# Binding a strand edge on a DUF306 protein

An exposed β-strand offers backbone hydrogen bonds to almost any partner strand, so a binder must get its specificity from side chains. On this DUF306 domain-containing protein from Pseudomonadota, those side chains meet a mixture of nonpolar, hydroxyl-bearing and charged groups. The problem is to match that surface in both shape and charge.

The structures and binding effects described here are a model's predictions, plausible but unmeasured.

Target sequence: MGTQMRAVLIALFMLGACAQAPNEPPSPTPAAIHLSGTKWVRVDDLNANPHGATMDFEANRASGYTGCNRWTSEVTQNGEQLQFAMTAVTEMACGAEVQMATERSFLAVIDAARYAHYDRDALVLLDAEQNVIARFDSTLAQ

Starting minibinder, 79 residues: MKELKVKYDVPEELKEKLKGVFPLNVEDPENLDKNLDKLLEQIADVAKDYSGHTLFIKMYPEKKGGEPEYYATIRLKKR

Here is the predicted structure of the unmutated complex.
């Protein structure tokens, strides 16, 4: 009776370990994106040209241009999970309504973002419900 | 260096922390762009406990019949 119970537990433990062997392709490889050192411009805001927001990543911080102002935020990342924490923004006047609308849209993205994925060479941000909320192209020269 | 006159529209606890860091003299107003990101990082670090908020800083010169004066306003807005 006791031997059967221990054998079952050992077998389940051994099967679980084998099922997670290195020959399985890591499912989170696309979600383990390397953001530090990357630079982005938002491309899904159709009315933002040439004022598209930018987002430059460091190890635990992102910063850039909102379309109107400079911004920075601490960033926490865990696999595909990405969150912007305390955000600081300059508040200078911009002469164009489109610049102010671009900034409002971008800051709403920063507030709502919870996941990040690469889609080919693009960076895609998603909200808590995993809806796409923004798309960025790399600004590094190609 | 130029003195920066700062108006704080933030909770008192945060205001005291910012006073220890932020009324840094502006080293050179003509180089503001170069130093602005660094200033933003310093402010964000001080305010890190306010993760559900956005901190806004507005800096501007004002000329009123005399030498230009430099102002900043810092305000905290809940997201």
């Amino acid at each position: 009776m006791g031997t059967q119970m221990r054998a079952v537990l050992i077998a389940l433990f051994m099967l679980g370990a084998c099922a997670q062997a290195p020959n399985e392709p890591p499912s989170p490889t696309p979600a383990a994106i390397h953001l530090s050192g990357t630079k982005w411009v938002r491309v899904d805001d159709l009315n933002a040209n040439p004022h598209g927001a930018t987002m430059d990543f460091e190890a635990n911080r992102a910063s850039g241009y909102t379309g109107c102002n400079r911004w920075t935020s601490e960033v926490t990342q865990n696999g595909e999970q990405l969150q912007f924490a305390m955000t600081a923004v300059t508040e200078m006047a911009c002469g164009a309504e489109v610049q102010m609308a671009t900034e409002r849209s971008f800051l709403a993205v920063i507030d709502a973002a919870r996941y990040a994925h690469y889609d080919r060479d693009a960076l895609v941000l998603l909200d808590a419900e995993q809806n796409v909320i923004a798309r960025f192209d790399s600004t590094l020269a190609q | 260096m130029k003195e920066l006159k700062v108006k704080y529209d933030v909770p008192e606890e945060l205001k005291e922390k910012l006073k220890g860091v932020f009324p840094l003299n502006v080293e050179d107003p003509e180089n503001l762009d170069k130093n602005l990101d660094k200033l933003l990082e310093q402010i964000a670090d001080v305010a890190k406990d306010y993760s559900g908020h956005t901190l806004f800083i507005k800096m501007y010169p004002e000329k009123k019949g005399g030498e230009p004066e430099y102002y900043a306003t810092i305000r905290l807005k809940k997201r």

The binder's second strand pairs with the target backbone at T87, V89 and E91, while its second helix lies across the neighboring sheet. Each trial modifies the current lead, meaning the best design so far. Residues belong to the binder unless identified as the target's.

## The helix face

Q: Trial 1 makes D45→I in the second helix. What follows from trading an acid for a hydrocarbon?

A: Predicted affinity decreases. D45 forms a salt bridge with target R61, whereas isoleucine only grazes target R61 and E74. The substitution apparently gives up a charge pair with little packing in return.

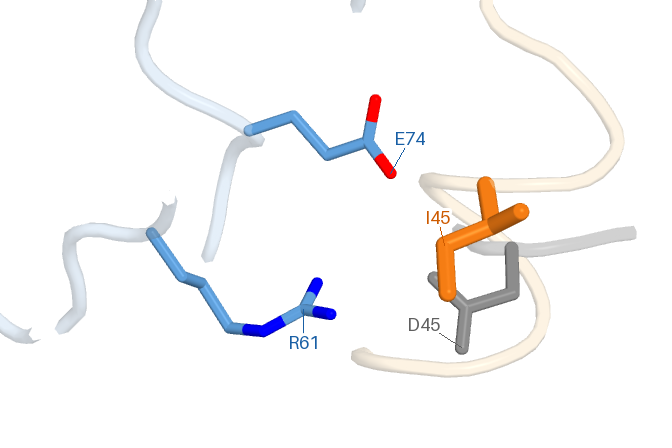
D45→I beside target R61 and E74, with the old side chain gray, the new one orange and target residues blue. Throughout, dashed lines are the polar contacts of just the one model drawn; the discussion ignores those that don't recur across predictions.

Q: Trial 2 pairs L40→S in that helix with K48→I in the following loop. How does the design fare?

A: It is predicted to bind far worse. L40 normally nestles against target R70, W71, A88, V89 and T90, while K48 hardly reaches the target. Small, polar serine probably cannot fill the leucine's place, but the variant cannot be placed reliably, and neither substitution is tested alone.

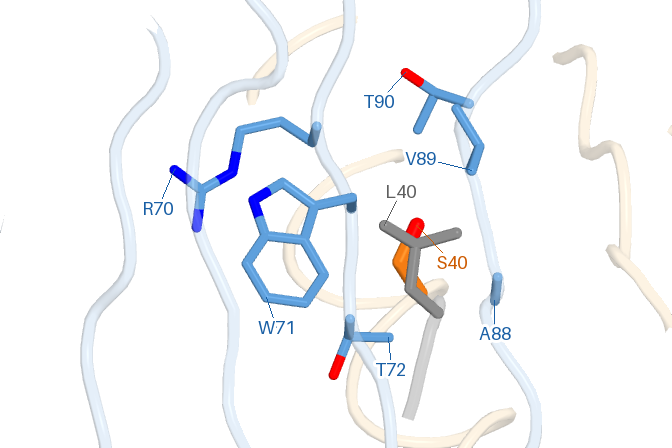
L40→S with target R70, W71, T72, A88, V89 and T90.

## The paired strand

Q: Trial 3 makes L55→I in the second strand. Does moving a methyl branch matter?

A: Yes, predicted affinity increases. Isoleucine keeps the backbone hydrogen bonds to target T87 and V89 and adds packing against target M86. Nearby, H53 gains a backbone hydrogen bond with target T87, and R79 bonds to the backbone of target F84. The added packing and the strand preference of β-branched residues may both help. I55 is carried forward.

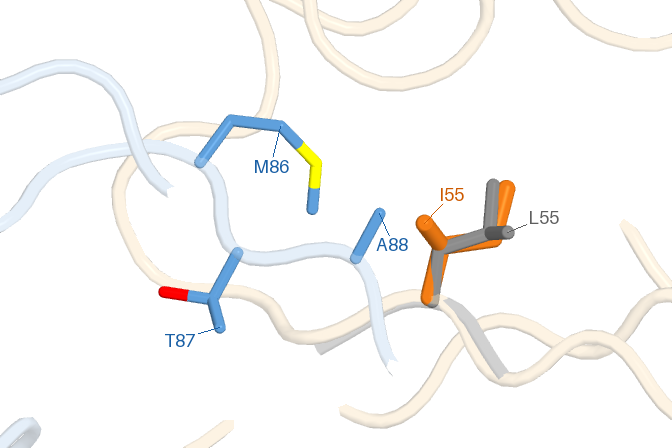
L55→I with target M86, T87 and A88.

Q: Trial 4 places a β-branched residue next door, F56→V. What happens?

A: This is predicted to weaken binding. Phenylalanine rests against target V89 and E91, but valine reaches only the glutamate. The ring's broad surface seems more useful here than valine's strand preference.

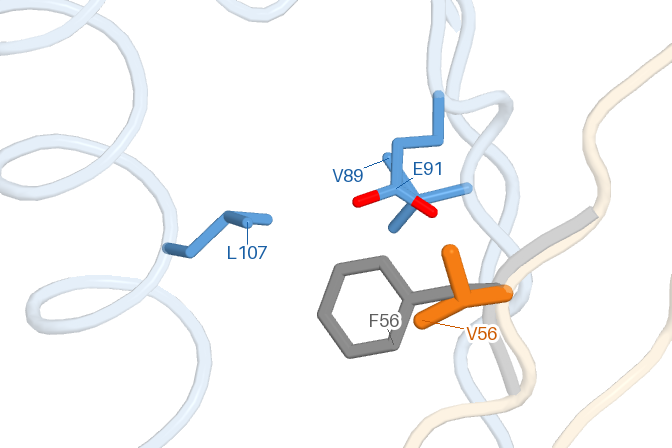
F56→V with target V89, E91 and L107.

## Across the helix and sheet

Q: Trial 5 combines D45→E in the helix with Y50→I in the adjoining loop. What is the effect?

A: Predicted affinity decreases sharply. Glutamate retains the charge but loses the salt bridge to target R61, which pairs with E41 instead. Position 50 only brushes target M86 before and after. Side-chain length may matter at 45, although Y50→I could also disturb the binder's own loop.

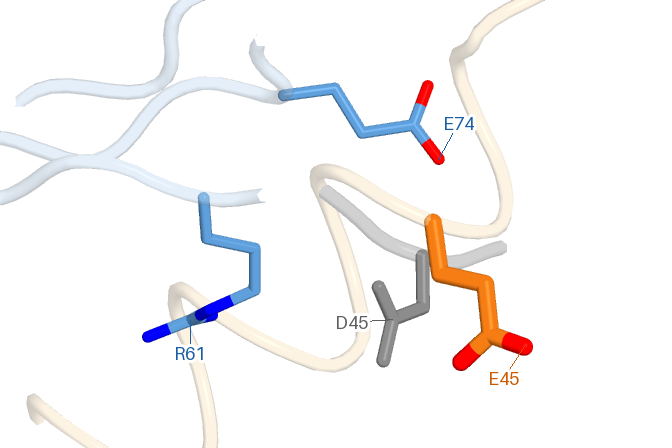
D45→E with target R61 and E74.

Q: Trial 6 introduces L40→Y in the helix and L76→Y in the third strand. What do the tyrosines do?

A: Together they are predicted to weaken binding. Y40 leaves the leucine's site for a patch including target T72, S73, E74 and M86, hydrogen bonding to the backbone of the last two. The binder shifts, and D45 loses target R61. Position 76 makes no lasting target contact in either form. The new contacts apparently fail to repay the displacement.

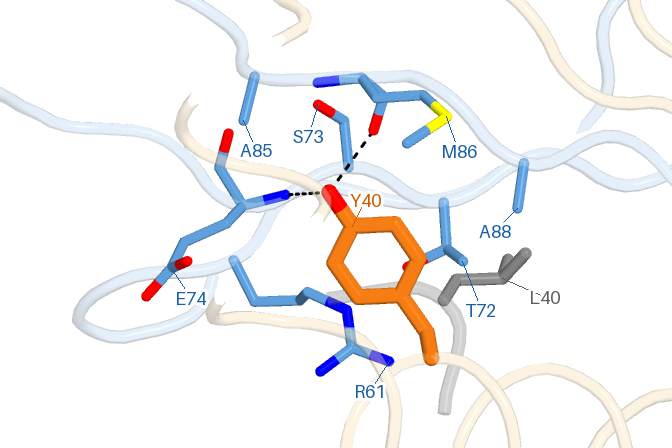
L40→Y, with the old binder laid onto the new pose, near target R61, T72, S73, E74 and M86.

Q: Trial 7 makes I57→L in the paired strand. Does branching matter here?

A: Predicted affinity is essentially unchanged, and the current lead keeps I57. Both residues form backbone hydrogen bonds with target V89 and E91, which need no particular side chain. Some contacts elsewhere disappear, including H53's bond to target T87, at no evident cost.

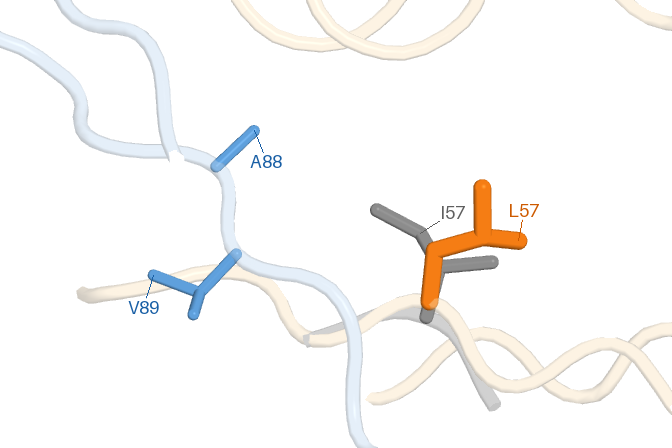
I57→L with target A88 and V89.

Q: Trial 8 joins H53→A in the second strand with R75→Y in the third. How does binding respond?

A: The variant is predicted to bind much worse, and no reliable arrangement of the complex emerges. In the current lead, H53 bonds through its backbone to target T87, and R75 forms a salt bridge with target E91. Tyrosine cannot supply that charge, a plausible cause, though alanine may contribute too.

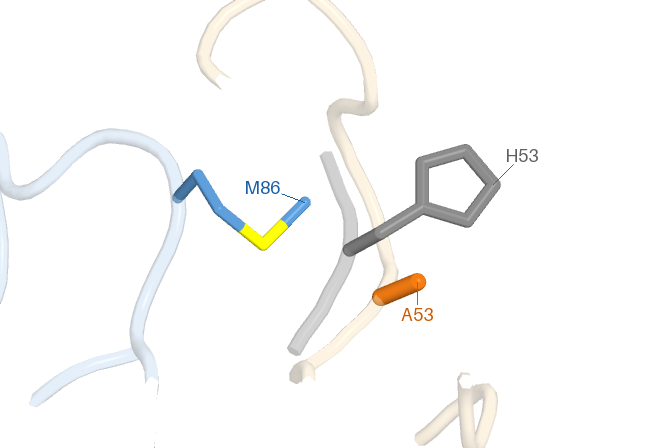
H53→A beside target M86.

## Side chains along the helix

Q: Trial 9 lengthens a side chain at the helix's end with A47→M. What results?

A: A large decrease in predicted affinity. Methionine touches target M86 just as alanine does, but L40 loses target R70, W71 and V89. The extra bulk seems to unseat the helix, despite new salt bridges from D33 to target R70 and from D37 to target R61.

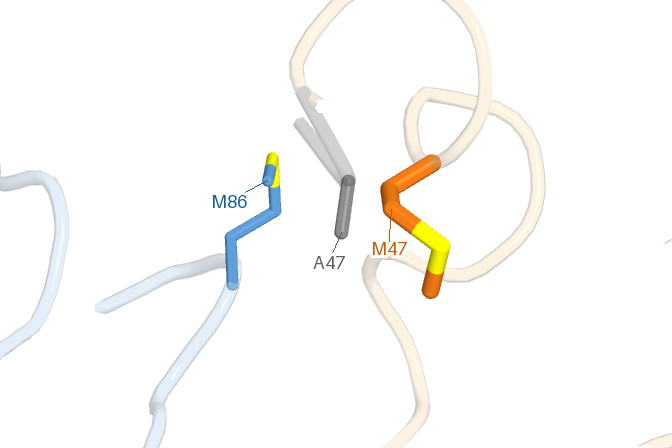
A47→M beside target M86.

Q: Trial 10 makes L36→F earlier in the helix. How does a ring fare there?

A: The design is predicted to bind worse. Either side chain lies against target T90, so the ring finds no new partner. H53 loses its bond to target T87, but that happens without penalty in trial 7, leaving this result largely unexplained.

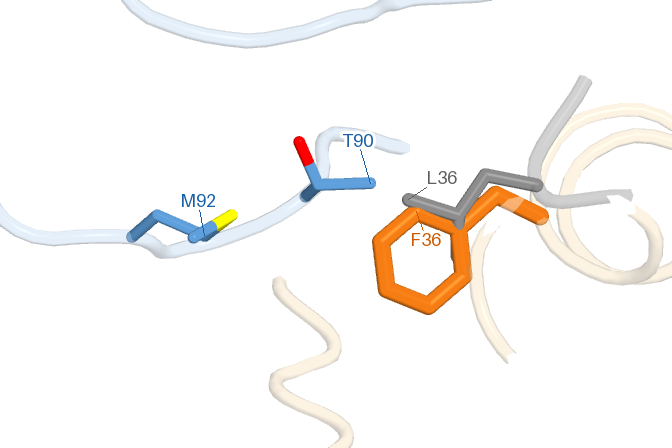
L36→F with target T90 and M92.

Q: Trial 11 combines L36→I and E41→K in the helix with K58→R in the paired strand. What is the net effect?

A: The set is predicted to strengthen binding, and all three enter the current lead. E41 sits near the like charge of target E58, whereas K41 forms a salt bridge with it and packs against target R61 and T72. Positions 36 and 58 keep their respective partners, target T90 and E91. Turning repulsion into attraction is the likeliest explanation, though no variant isolates it.

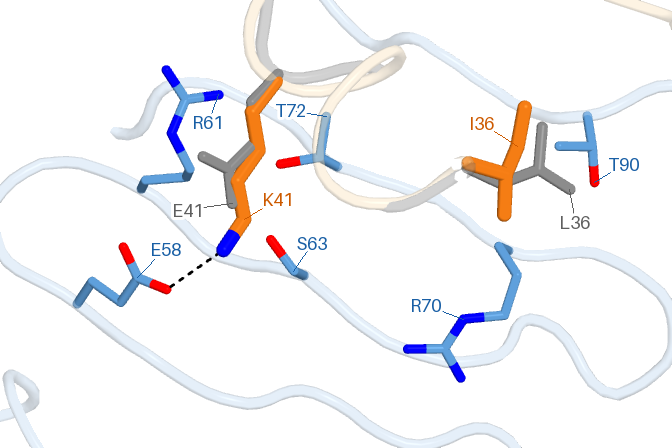
E41→K and L36→I with target E58, R61, S63, R70, T72 and T90.

## Strand and helix side by side

Q: Trial 12 repeats F56→V on the new lead. Does the background change the answer?

A: Predicted affinity again decreases, this time steeply. Valine once more keeps target E91 and loses target V89, and R79 also releases the backbone of target F84. The preference for phenylalanine holds in both backgrounds.

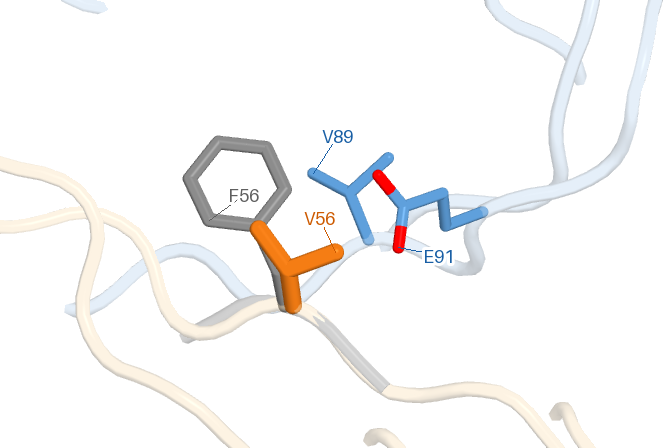
F56→V with target V89 and E91.

Q: Trial 13 moves a positive charge along the helix through K41→A and A47→R. What follows?

A: The pair is predicted to weaken binding greatly. Alanine forfeits the salt bridge to target E58. R47 gains a hydrogen bond to the backbone of target M86, but the binder shifts, separating D37 from target R70 and L40 from target R70 and W71. The echo of trial 9 suggests that bulk at 47 compounds the lost charge pair.

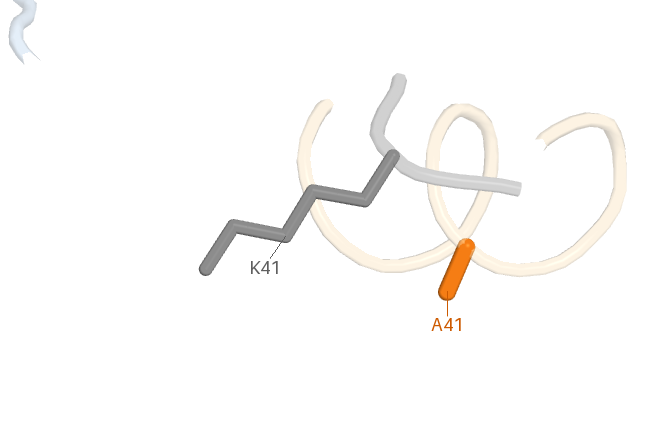
K41→A, with the old binder laid onto the new pose and no target residue close enough to draw.

Q: Trial 14 alters the paired strand with H53→Y, F56→V and I57→L. How does it compare?

A: It is predicted to bind worse. Position 53 remains marginal, L57 preserves the backbone pairing, and V56 this time touches both target V89 and E91. The contacts offer no clear cause, but the earlier single substitutions point toward valine, which presumably covers less surface than the ring.

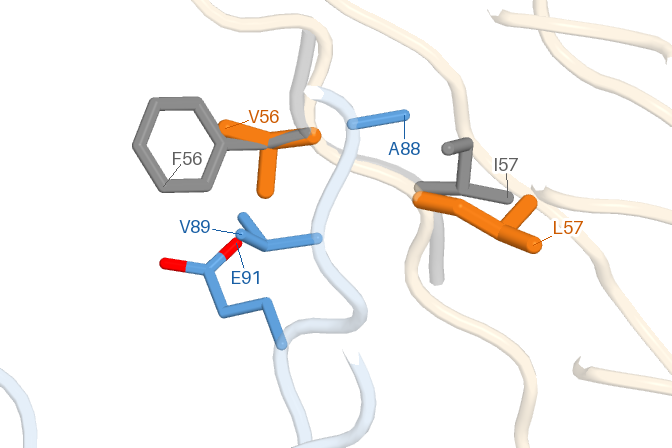
I57→L and F56→V with target A88, V89 and E91.

Q: Trial 15 makes L40→F alone. Does this helix position suit a larger hydrophobic residue?

A: Predicted affinity decreases markedly. Phenylalanine keeps most of leucine's neighbors but loses target W71, while K41 parts from target T72. A flat, rigid ring probably fits this site less well than a branched aliphatic chain.

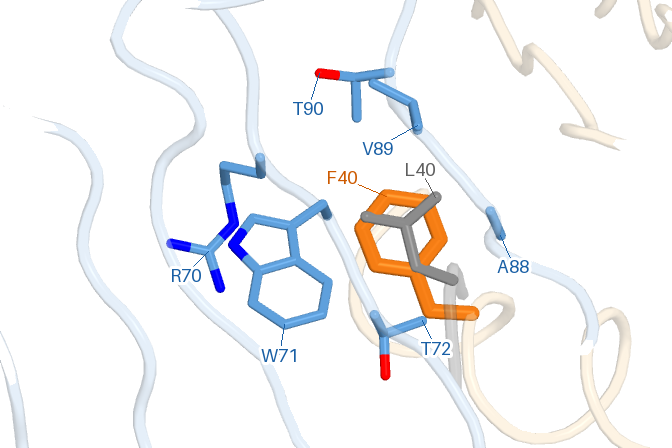
L40→F with target R70, W71, T72, A88, V89 and T90.

Q: Trial 16 couples D37→Y in the helix with F56→R in the strand. What is the outcome?

A: These substitutions are predicted to weaken binding. Y37 trades the salt bridge with target R70 for packing against target S63, G64 and R70, plus a hydrogen bond to the glycine's backbone. R56 keeps the ring's neighbors, bonds to the backbone of target T90 and pairs with target E103. Polar groups must shed water to interact, so these additions may be worth less than what they replace.

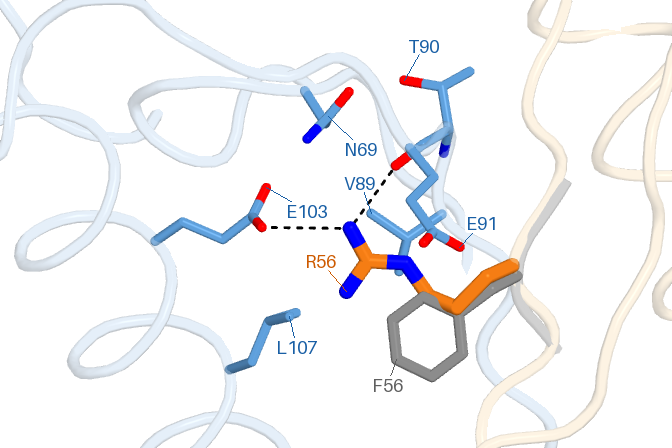
F56→R with target N69, V89, T90, E91, E103 and L107.

## The strand and surrounding loops

Q: Trial 17 combines F22→L in a loop with H53→Y at the start of the paired strand. What changes?

A: The design is predicted to bind better, and both substitutions are kept. Position 22 has no stable contact with the target, and either residue at 53 only skims target A85, M86 and T87. The contacts do not explain the gain, and neither substitution can take sole credit.

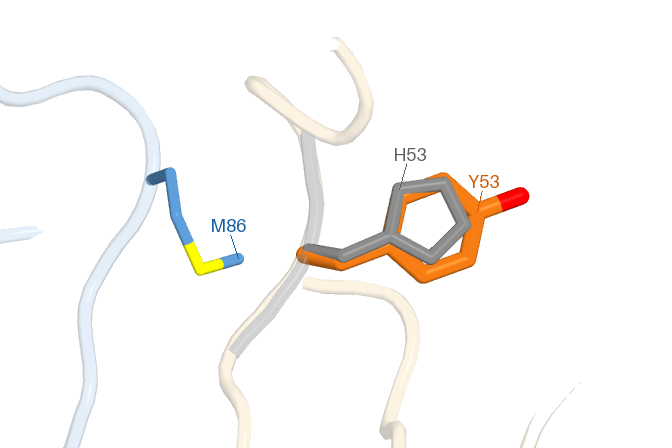
H53→Y beside target M86.

Q: Trial 18 makes D45→E in the helix, I55→F in the strand and R79→K at the C-terminus. With every charge preserved, what happens?

A: Predicted affinity decreases substantially. E45 again fails to bridge to target R61. F55 keeps its backbone bonds but packs against target A88 instead of target M86. K79 retains the salt bridge to target D111, yet loses arginine's hydrogen bonds to target F84, A85 and T87. Any of these changes could contribute.

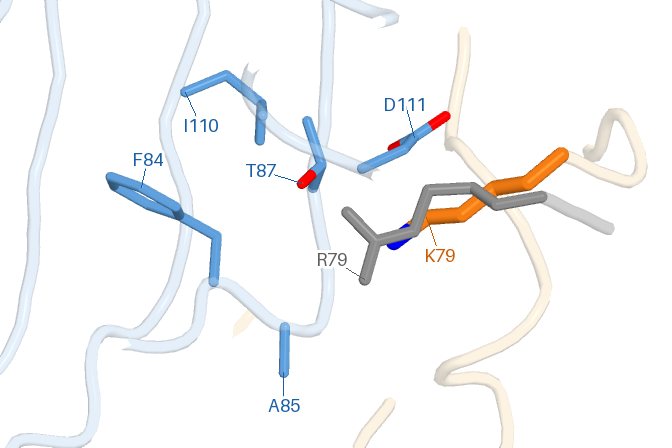
R79→K with target F84, A85, T87, I110 and D111.

## The whole interface

The best design comes from trial 17 and is predicted to bind far better than the start, with a confidently modelled interface. It carries F22→L, L36→I, E41→K, H53→Y, L55→I and K58→R.

Final sequence: MKELKVKYDVPEELKEKLKGVLPLNVEDPENLDKNIDKLLKQIADVAKDYSGYTIFIRMYPEKKGGEPEYYATIRLKKR

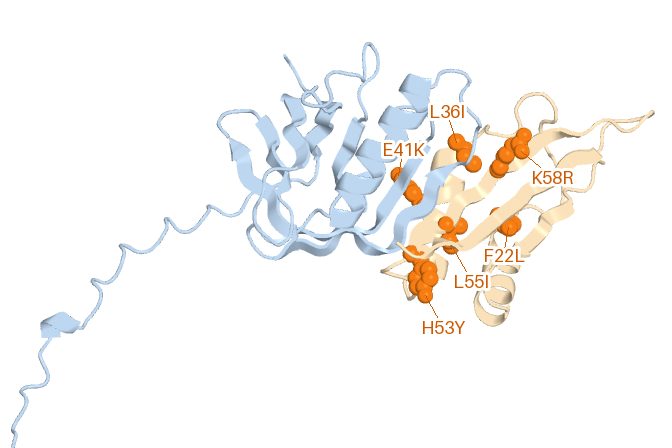
The final complex, with the target pale blue, the binder pale orange and side chains that differ from the start as orange spheres.

The predictions favor a strand paired with the target backbone from T87 to E91, carrying isoleucine at 55 against target M86 and phenylalanine at 56 over target V89 and E91. Position 57 accepts isoleucine or leucine. On the helix, they favor leucine at 40, a small residue at 47 and an aliphatic one at 36.

Around this core, the favored design matches the target's charges: D37 with target R70, K41 with target E58, D45 with target R61, R75 with target E91 and R79 with target D111. Of these positions, only 45 is tested alone, so the others are less certain.

The predictions argue against aromatic rings or serine at 40, phenylalanine at 36, bulk at 47, valine at 56 and probably an acid facing target E58. Even swapping aspartate 45 for glutamate deserves caution, because this surface appears to select for reach and shape as well as charge.